Changes to a minibinder against a GrpB family protein

The starting design was a 75-residue helical minibinder, modelled against a GrpB family protein from Clostridiaceae.

Target: MIGLPRGKVKLSPYSKEWSILFEKEKDELIKSIGKFIIDIQHVGSTSIPHMDSKPIIDIVIGIKELKDGLQCMKPLEKLGYHYKGHMGKSNRLFFAKGNEDNRTHHVNIVEYGDKNWTNLILFRDYLIKHQDFKHEYEVLKKRLAREYGDDRNTYTCKKEDFILNTIELAMVEKGHKKNN

Starting design: MEEVLKEFTKEQLEKLLEKIKYVVSLDDDEKAKELSKFTVEQRMVAMMYEIMKIKNGIPDPKEAILEMQKELLKQ

Folding the sequences together gives this model.
């Protein structure tokens, strides 16, 4: 079961269905915009086994150049996605599938191999590999969902330091040097 | 992509880009709310503007129109 009303934060128990629903949506996305896709991956908490999560399937699509996202707009709208804008401080184009009462999928279109692509992958993979960090993140998310369940912006903001620190640790583990 | 720009007169595009400049300055939730009120063609123009913002900073709407026209002329 997936979907969450806009602006609400409610965590669902981990479901094996989330990876199956990702693969189903990946097939539709490839049929629709596959000529632009260099790579497409399941990211976010629903991609981490045994992690409780907002029941929204997060997807990252790597393309060659961000301007190619313009050609993805109408095909994605036919699949039920709506462009929500360039999000945050990152170079990503954000689309949400579903209506205000039931958002089911997020698609993030980024340039393949840039910081926005690698950070999403690094974060996911680090939490899959490091069960203590996975547990810490889950405890954090449960506390924030309890405190800020009607305030998605604060929920997202208060996770940011954990996310950034985890990505930094993942970079060091893979041999990436941090620039001072 | 040039076909979406044909949906607008120059005056309509200038007014739309002034609105887009305001909308993209909003925080993420408010931006998404405002963009949901746009037509798909207007959202495509908003995406063009945001990509220009990413690459070159926040452009003046008149300069954004000129840049979009350059893209139409490329073969």
């Amino acid at each position: 079961m997936i979907g969450l009303p806009r602006g609400k934060v409610k965590l669902s128990p981990y479901s094996k269905e989330w990876s199956i629903l990702f693969e189903k949506e990946k097939d539709e996305l490839i049929k629709s915009i596959g000529k632009f896709i260099i790579d497409i991956q399941h990211v976010g908490s629903t991609s981490i086994p045994h992690m409780d999560s907002k029941p929204i399937i997060d997807i990252v699509i790597g393309i060659k150049e961000l301007k190619d996202g313009l050609q993805c707009m109408k095909p994605l709208e036919k699949l039920g996605y709506h462009y929500k804008g360039h999000m945050g401080k990152s170079n990503r184009l954000f689309f949400a599938k579903g209506n205000e009462d039931n958002r089911t999928h997020h698609v993030n279109i980024v340039e393949y191999g840039d910081k926005n692509w690698t950070n999403l992958i690094l974060f996911r993979d680090y939490l899959i590999k490091h069960q203590d960090f996975k547990h810490e993140y889950e405890v954090l998310k449960k506390r924030l969902a309890r405190e800020y369940g009607d305030d998605r912006n604060t929920y997202t903001c208060k996770k940011e330091d954990f996310i950034l620190n985890t990505i930094e640790l993942a970079m060091v583990e893979k041999g990436h040097k941090k620039n001072n | 992509m040039e076909e979406v720009l044909k949906e607008f007169t120059k005056e309509q595009l200038e007014k739309l880009l002034e609105k887009i400049k305001y909308v993209v300055s909003l925080d993420d939730d408010e931006k998404a709310k405002e963009l949901s009120k746009f037509t798909v063609e207007q959202r495509m123009v908003a995406m063009m503007y945001e990509i220009m913002k990413i690459k070159n900073g926040i452009p003046d709407p008149k300069e954004a129109i000129l840049e979009m026209q350059k893209e139409l002329l490329k073969q």

The binder's fourth helix lay across a target helix and the neighboring strands. Along it, M44, M47, M48 and I51 covered a largely hydrophobic target patch that included L66, L70, M73, Y83, L93 and F95. Around them, binder E41, R43 and K55 formed salt bridges with target K74, E77 and E111, respectively, and binder E50 hydrogen bonded to target Y83 and H86. The binder's third helix reached target K84 through G88, with its D29 extending to target R6, R152 and N153.

Each reported effect rests on a modelled interface, so structures and outcomes alike were computed, not measured. Every variant was compared with its parent, the best design up to that point.

1. M47R replaced a binder methionine that nestled among target G69, L70, M73, Y83, L93 and F95. The change was predicted to be strongly deleterious and was discarded. No reliable binding pose emerged, probably because a charged group is costly to bury among nonpolar side chains.

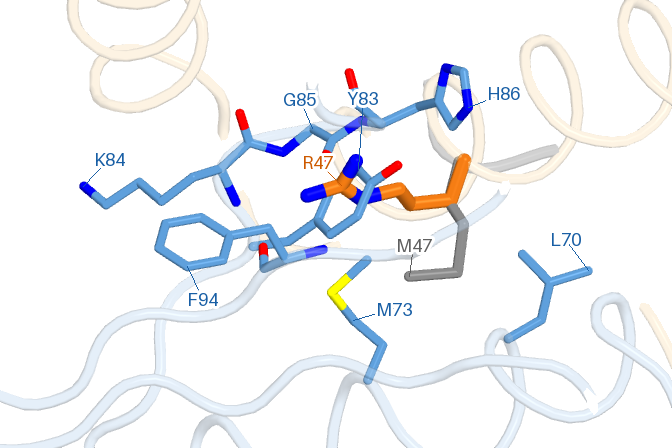
M47R overlaid on the parent's pose near target L70, M73 and Y83, with the old side chain gray, the new one orange and target residues blue. The close-ups each come from a single predicted structure, whose polar contacts are dashed; the description keeps to bonds found in a majority of the models.

2. D28G+M47V altered the same methionine and a binder aspartate that touched target M87 and hydrogen bonded to the G88 backbone. Predicted binding was greatly reduced, and the parent stayed. G28 made no lasting contact, while V47 kept target L70, M73, Y83 and L93 but missed G69 and F95. Binder K31 and E50 also lost their bonds to the target H86 backbone. Valine may be too short for the pocket, although the effects of the two changes were not separated.

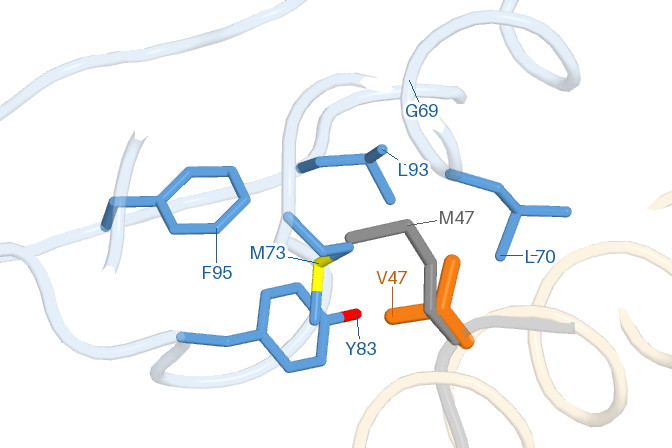
M47V with target G69, L70, M73, Y83, L93 and F95.

3. M48I changed a binder methionine that rested against target L70. It was predicted to be neutral and was not kept. Isoleucine touched the same leucine, as binder M44 now did too, suggesting that this contact did not depend on methionine's shape.

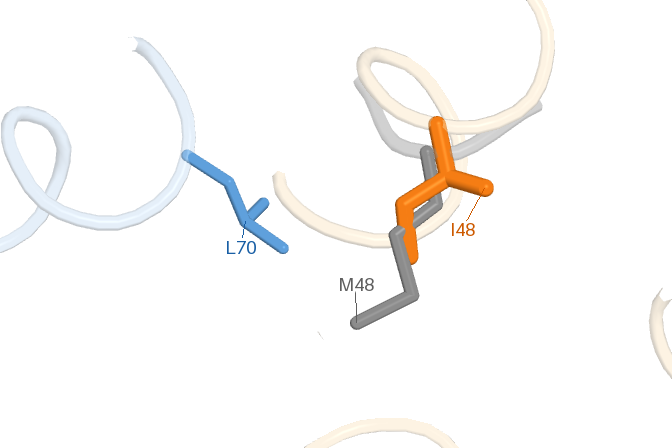
M48I beside target L70.

4. I54T put a smaller, polar residue where the binder's isoleucine met target H86 and N91. Predicted binding was essentially unchanged, so the parent was retained. Threonine only grazed those residues, and the salt bridge from binder K55 to target E111 disappeared. Neither the packing nor that bridge seemed to contribute much.

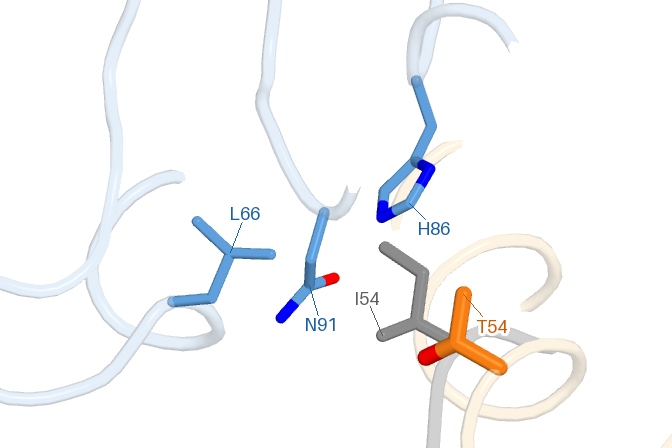
I54T with target L66, H86 and N91.

5. M47I was a single change to the binder methionine in the pocket lined by target M73, Y83, F95 and their neighbors. It was computed to be highly unfavorable and was dropped. Isoleucine reached target L70, Y83 and L93 but not G69, M73 or F95. Binder E41 lost its bridge to target K74, although binder E50 gained a hydrogen bond to target H86. Hydrophobicity alone was evidently insufficient: the pocket probably needs a long, flexible chain, which neither isoleucine nor valine supplies.

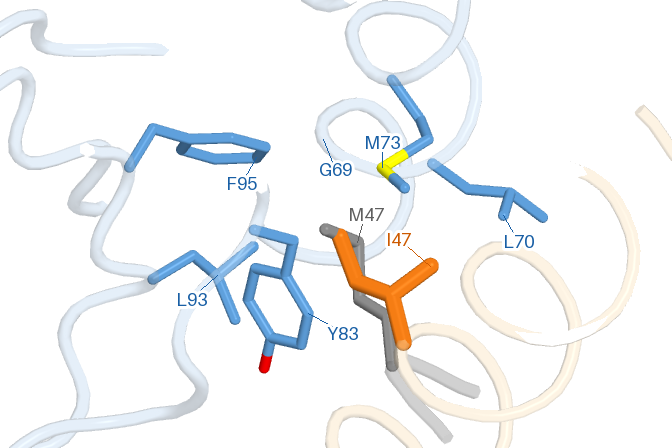
M47I among target G69, L70, M73, Y83, L93 and F95.

6. M44I replaced the binder methionine lying against target M73 and K74. This change was predicted to be neutral and was not carried forward. Isoleucine preserved both contacts, though binder D29 lost its backbone hydrogen bond to target R6. Unlike position 47, this site appeared to have room for a branched side chain.

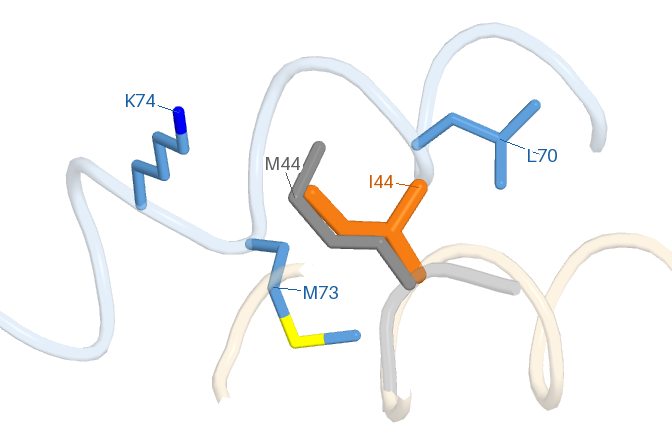
M44I with target L70, M73 and K74.

7. M48F introduced an aromatic ring where the binder's methionine touched target L70. It was expected neither to help nor to hurt, and the parent stood. Phenylalanine stayed on L70, and binder E3 picked up a salt bridge with target K74. The extra bulk found no new partner, which may explain why it added nothing.

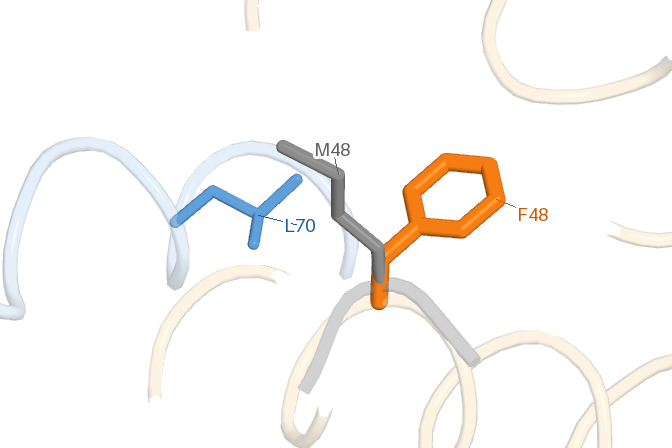
M48F beside target L70.

8. I51F enlarged the binder residue that sat against target L66 and L93. Predicted binding was about the same, and the change was set aside. The ring kept both leucines and reached target K67, but binder M47 lost target F95 and binder K55 lost target E111. The gains and losses may have offset one another.

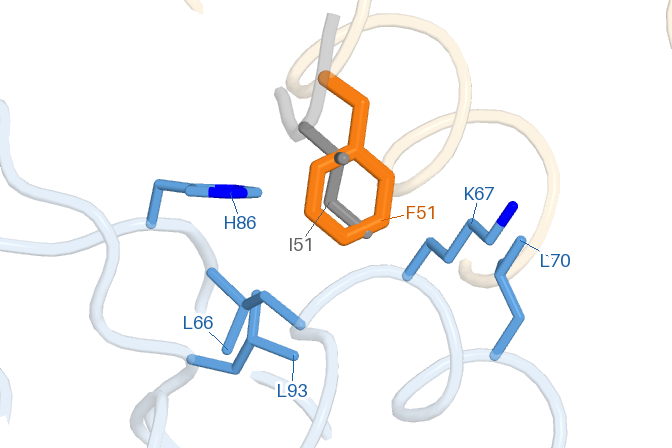
I51F with target L66, K67, L70, H86 and L93.

9. M48R+E50L changed the binder methionine on target L70 and the glutamate that hydrogen bonded to target Y83 and the H86 backbone while resting on G85 and H86. The pair was predicted to impair binding severely and was rejected. The model found no dependable pose. A charge beside L70 or the removal of the glutamate's hydrogen bonds could each be responsible, and this variant could not distinguish them.

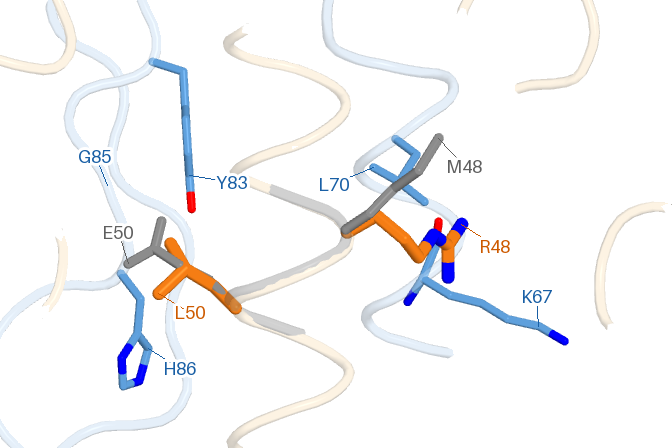
M48R+E50L overlaid on the parent's pose near target K67, L70, Y83, G85 and H86.

10. K31S+E50N replaced two binder residues that hydrogen bonded to the target H86 backbone, with E50 also bonding to target Y83. Together they were predicted to be neutral, and neither was kept. S31 had no persistent contact. N50 retained the Y83 bond, touched target M87 and bonded to the G88 backbone, while binder D28 lost those last two partners. Binder V24 and K53 also reached this loop. A shorter polar residue at position 50 apparently could sustain a rearranged network.

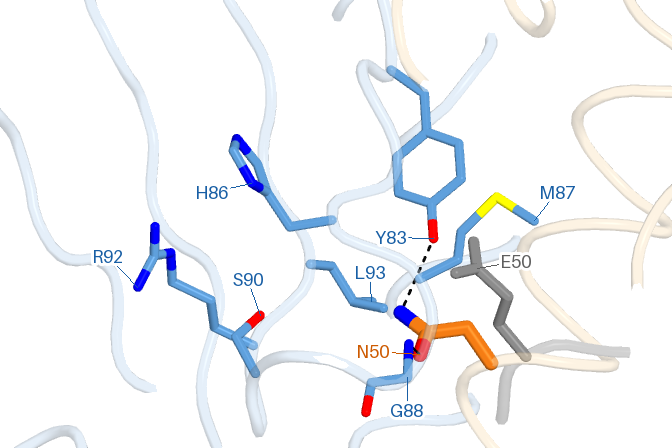
E50N with target Y83, H86, M87 and G88.

11. M1F+K31L changed the binder's first residue, which touched target L70, and the lysine bonded to the target H86 backbone. Predicted binding was effectively unchanged, leaving the parent in place. F1 remained on L70, and L31 only brushed target K84 and G85. Binder E50 also lost its bond to the H86 backbone, so, as in variant 10, hydrogen bonds to that backbone looked dispensable.

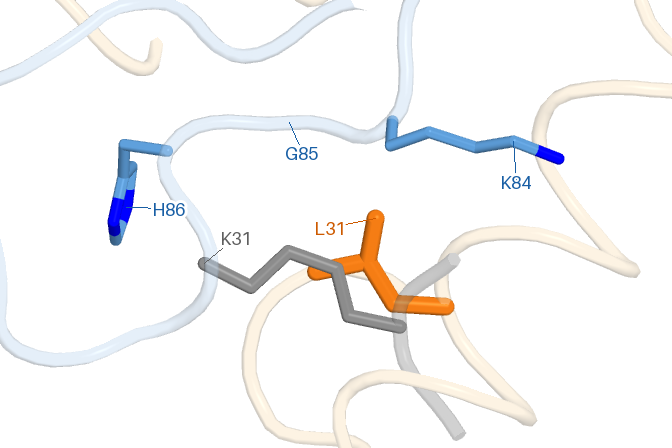
K31L near target K84, G85 and H86.

12. N56L altered a residue in the binder's fourth helix that had no regular contact with the target. It was predicted to be beneficial, and the variant became the parent. Leucine made no regular contact either, and binder D28 lost its bond to target G88, so the contacts did not explain the gain. Leucine favors helices more than asparagine does and may have steadied the binding helix.

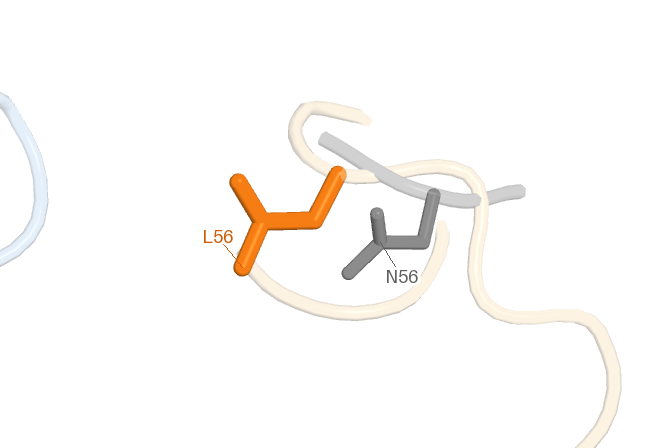
N56L, with no target residue near enough to be drawn.

13. R43K exchanged one positive residue for another at a binder position that, in the new parent, touched target M73 and formed a salt bridge with E77. The change was computed to be favorable and was carried forward. Lysine kept both interactions and added packing against target Y83. Its slimmer end may have fitted better beside the aromatic ring while still pairing with the glutamate.

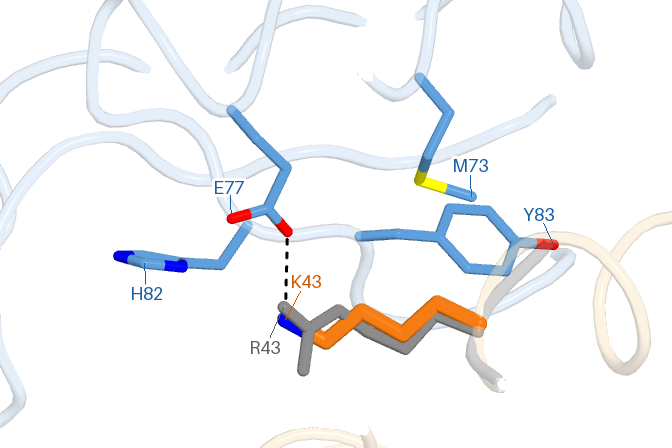
R43K with target M73, E77, H82 and Y83.

14. S36D+I54N changed a third-helix binder serine with no stable target contact and the isoleucine that now rested on target H86 alone. Predicted binding was improved, and both changes entered the parent. D36 formed a salt bridge with target K84, and N54 hydrogen bonded to H86 while still packing against it. The new polar pairings plausibly outweighed two like-charge approaches, binder D36 to target E100 and binder K33 to target R6. Neither change was tested alone, so the credit belonged to the pair.

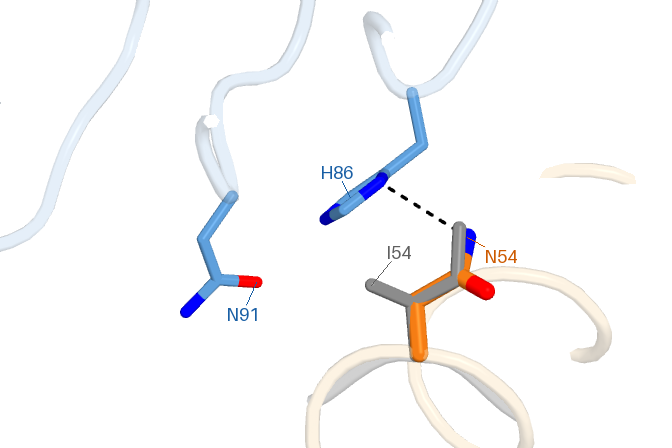
I54N with target H86 and N91.

15. E41D shortened the binder glutamate that lay along target K74 and formed a salt bridge with it. It was predicted to be neutral and was not adopted. Aspartate kept the bridge without the packing, suggesting that side-chain length mattered little here as long as the charges could meet.

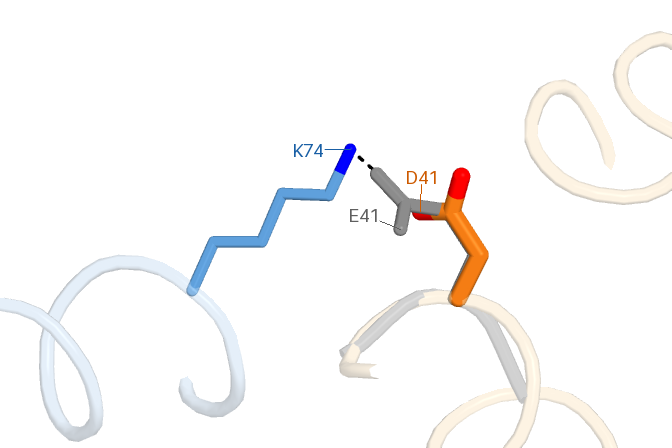
E41D beside target K74.

16. K43H+E50G replaced the binder lysine that contacted target M73, Y83 and E77, and the glutamate bonded to target Y83 and H86. The combination was expected to hurt binding substantially, and the parent was kept. H43 still touched M73 and Y83 but lacked the E77 bridge, while G50 scarcely reached H86. Binder A32 and L35 also lost packing on target K84 and Y83, respectively. The missing bridge, the missing hydrogen bonds and glycine's tendency to weaken helices could all have contributed.

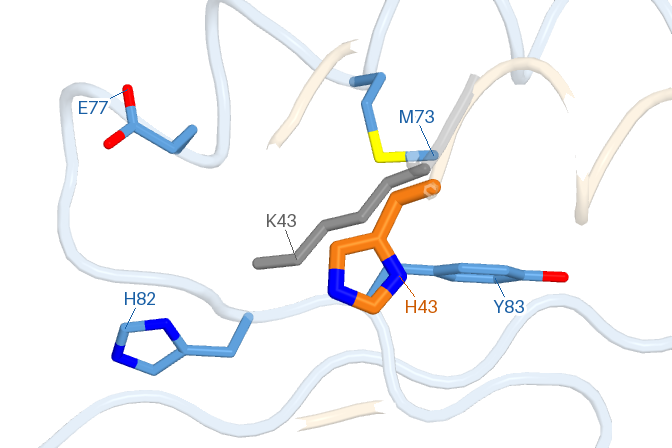
K43H with target M73, E77, H82 and Y83.

17. L35I changed a binder leucine that lay against target Y83 and K84. Predicted binding was much as before, and the change was not retained. Isoleucine held only Y83, but binder D36 now packed against K84, perhaps making up the difference.

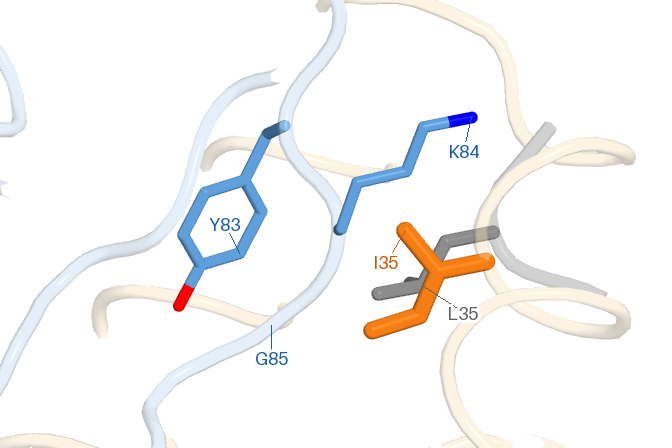
L35I with target Y83, K84 and G85.

18. D28A trimmed the binder aspartate whose remaining contact was with target M87. It was predicted to be neutral, and the parent stayed. Alanine had no consistent target contact, so the aspartate seemed expendable. Together with variant 5, this pointed to M47V as the likelier cause of the loss in variant 2, although glycine at position 28 was never tested alone.

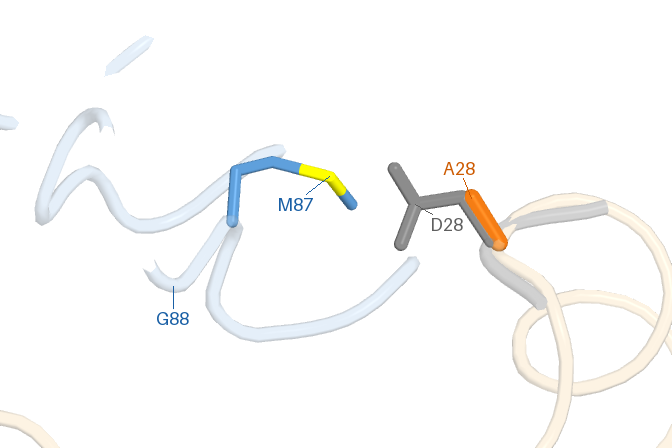
D28A near target M87 and G88.

The best design overall was variant 14, carrying S36D+R43K+I54N+N56L. Its predicted binding was greatly improved over the start, and its interface was modelled with confidence.

Final design: MEEVLKEFTKEQLEKLLEKIKYVVSLDDDEKAKELDKFTVEQKMVAMMYEIMKNKLGIPDPKEAILEMQKELLKQ

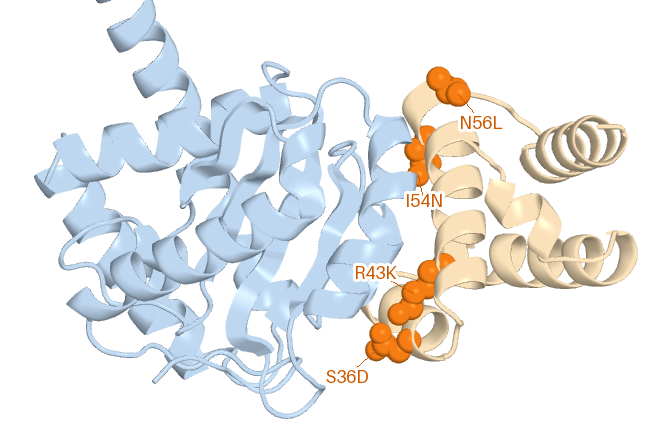
The final complex, with the target pale blue, the binder pale orange and the side chains that differ from the start shown as orange spheres.

For this target, the predictions favored a helix that placed a long, unbranched, nonpolar side chain, methionine at binder position 47, into the pocket formed by target G69, L70, M73, Y83, L93 and F95. The surrounding binder positions 44, 48 and 51 accepted the other hydrophobic residues tried, without gain. Position 50 appeared to need a polar partner for target Y83: glutamate served, as did asparagine alongside K31S, whereas both variants with leucine or glycine there fared much worse, each with a second change.

At the rim, the predictions favored lysine at binder position 43 against target E77 and Y83, and the combination of aspartate at 36 facing target K84 with asparagine at 54 facing target H86. Either acidic residue served at 41, and leucine was preferred to asparagine at 56 despite making no steady contact. Binder positions 1, 28, 31 and 35 showed some latitude. The predictions argued most clearly against charge or short, branched side chains at 47, and, less directly, against arginine at 48, giving up the salt bridge at 43 or removing the polar side chain at 50.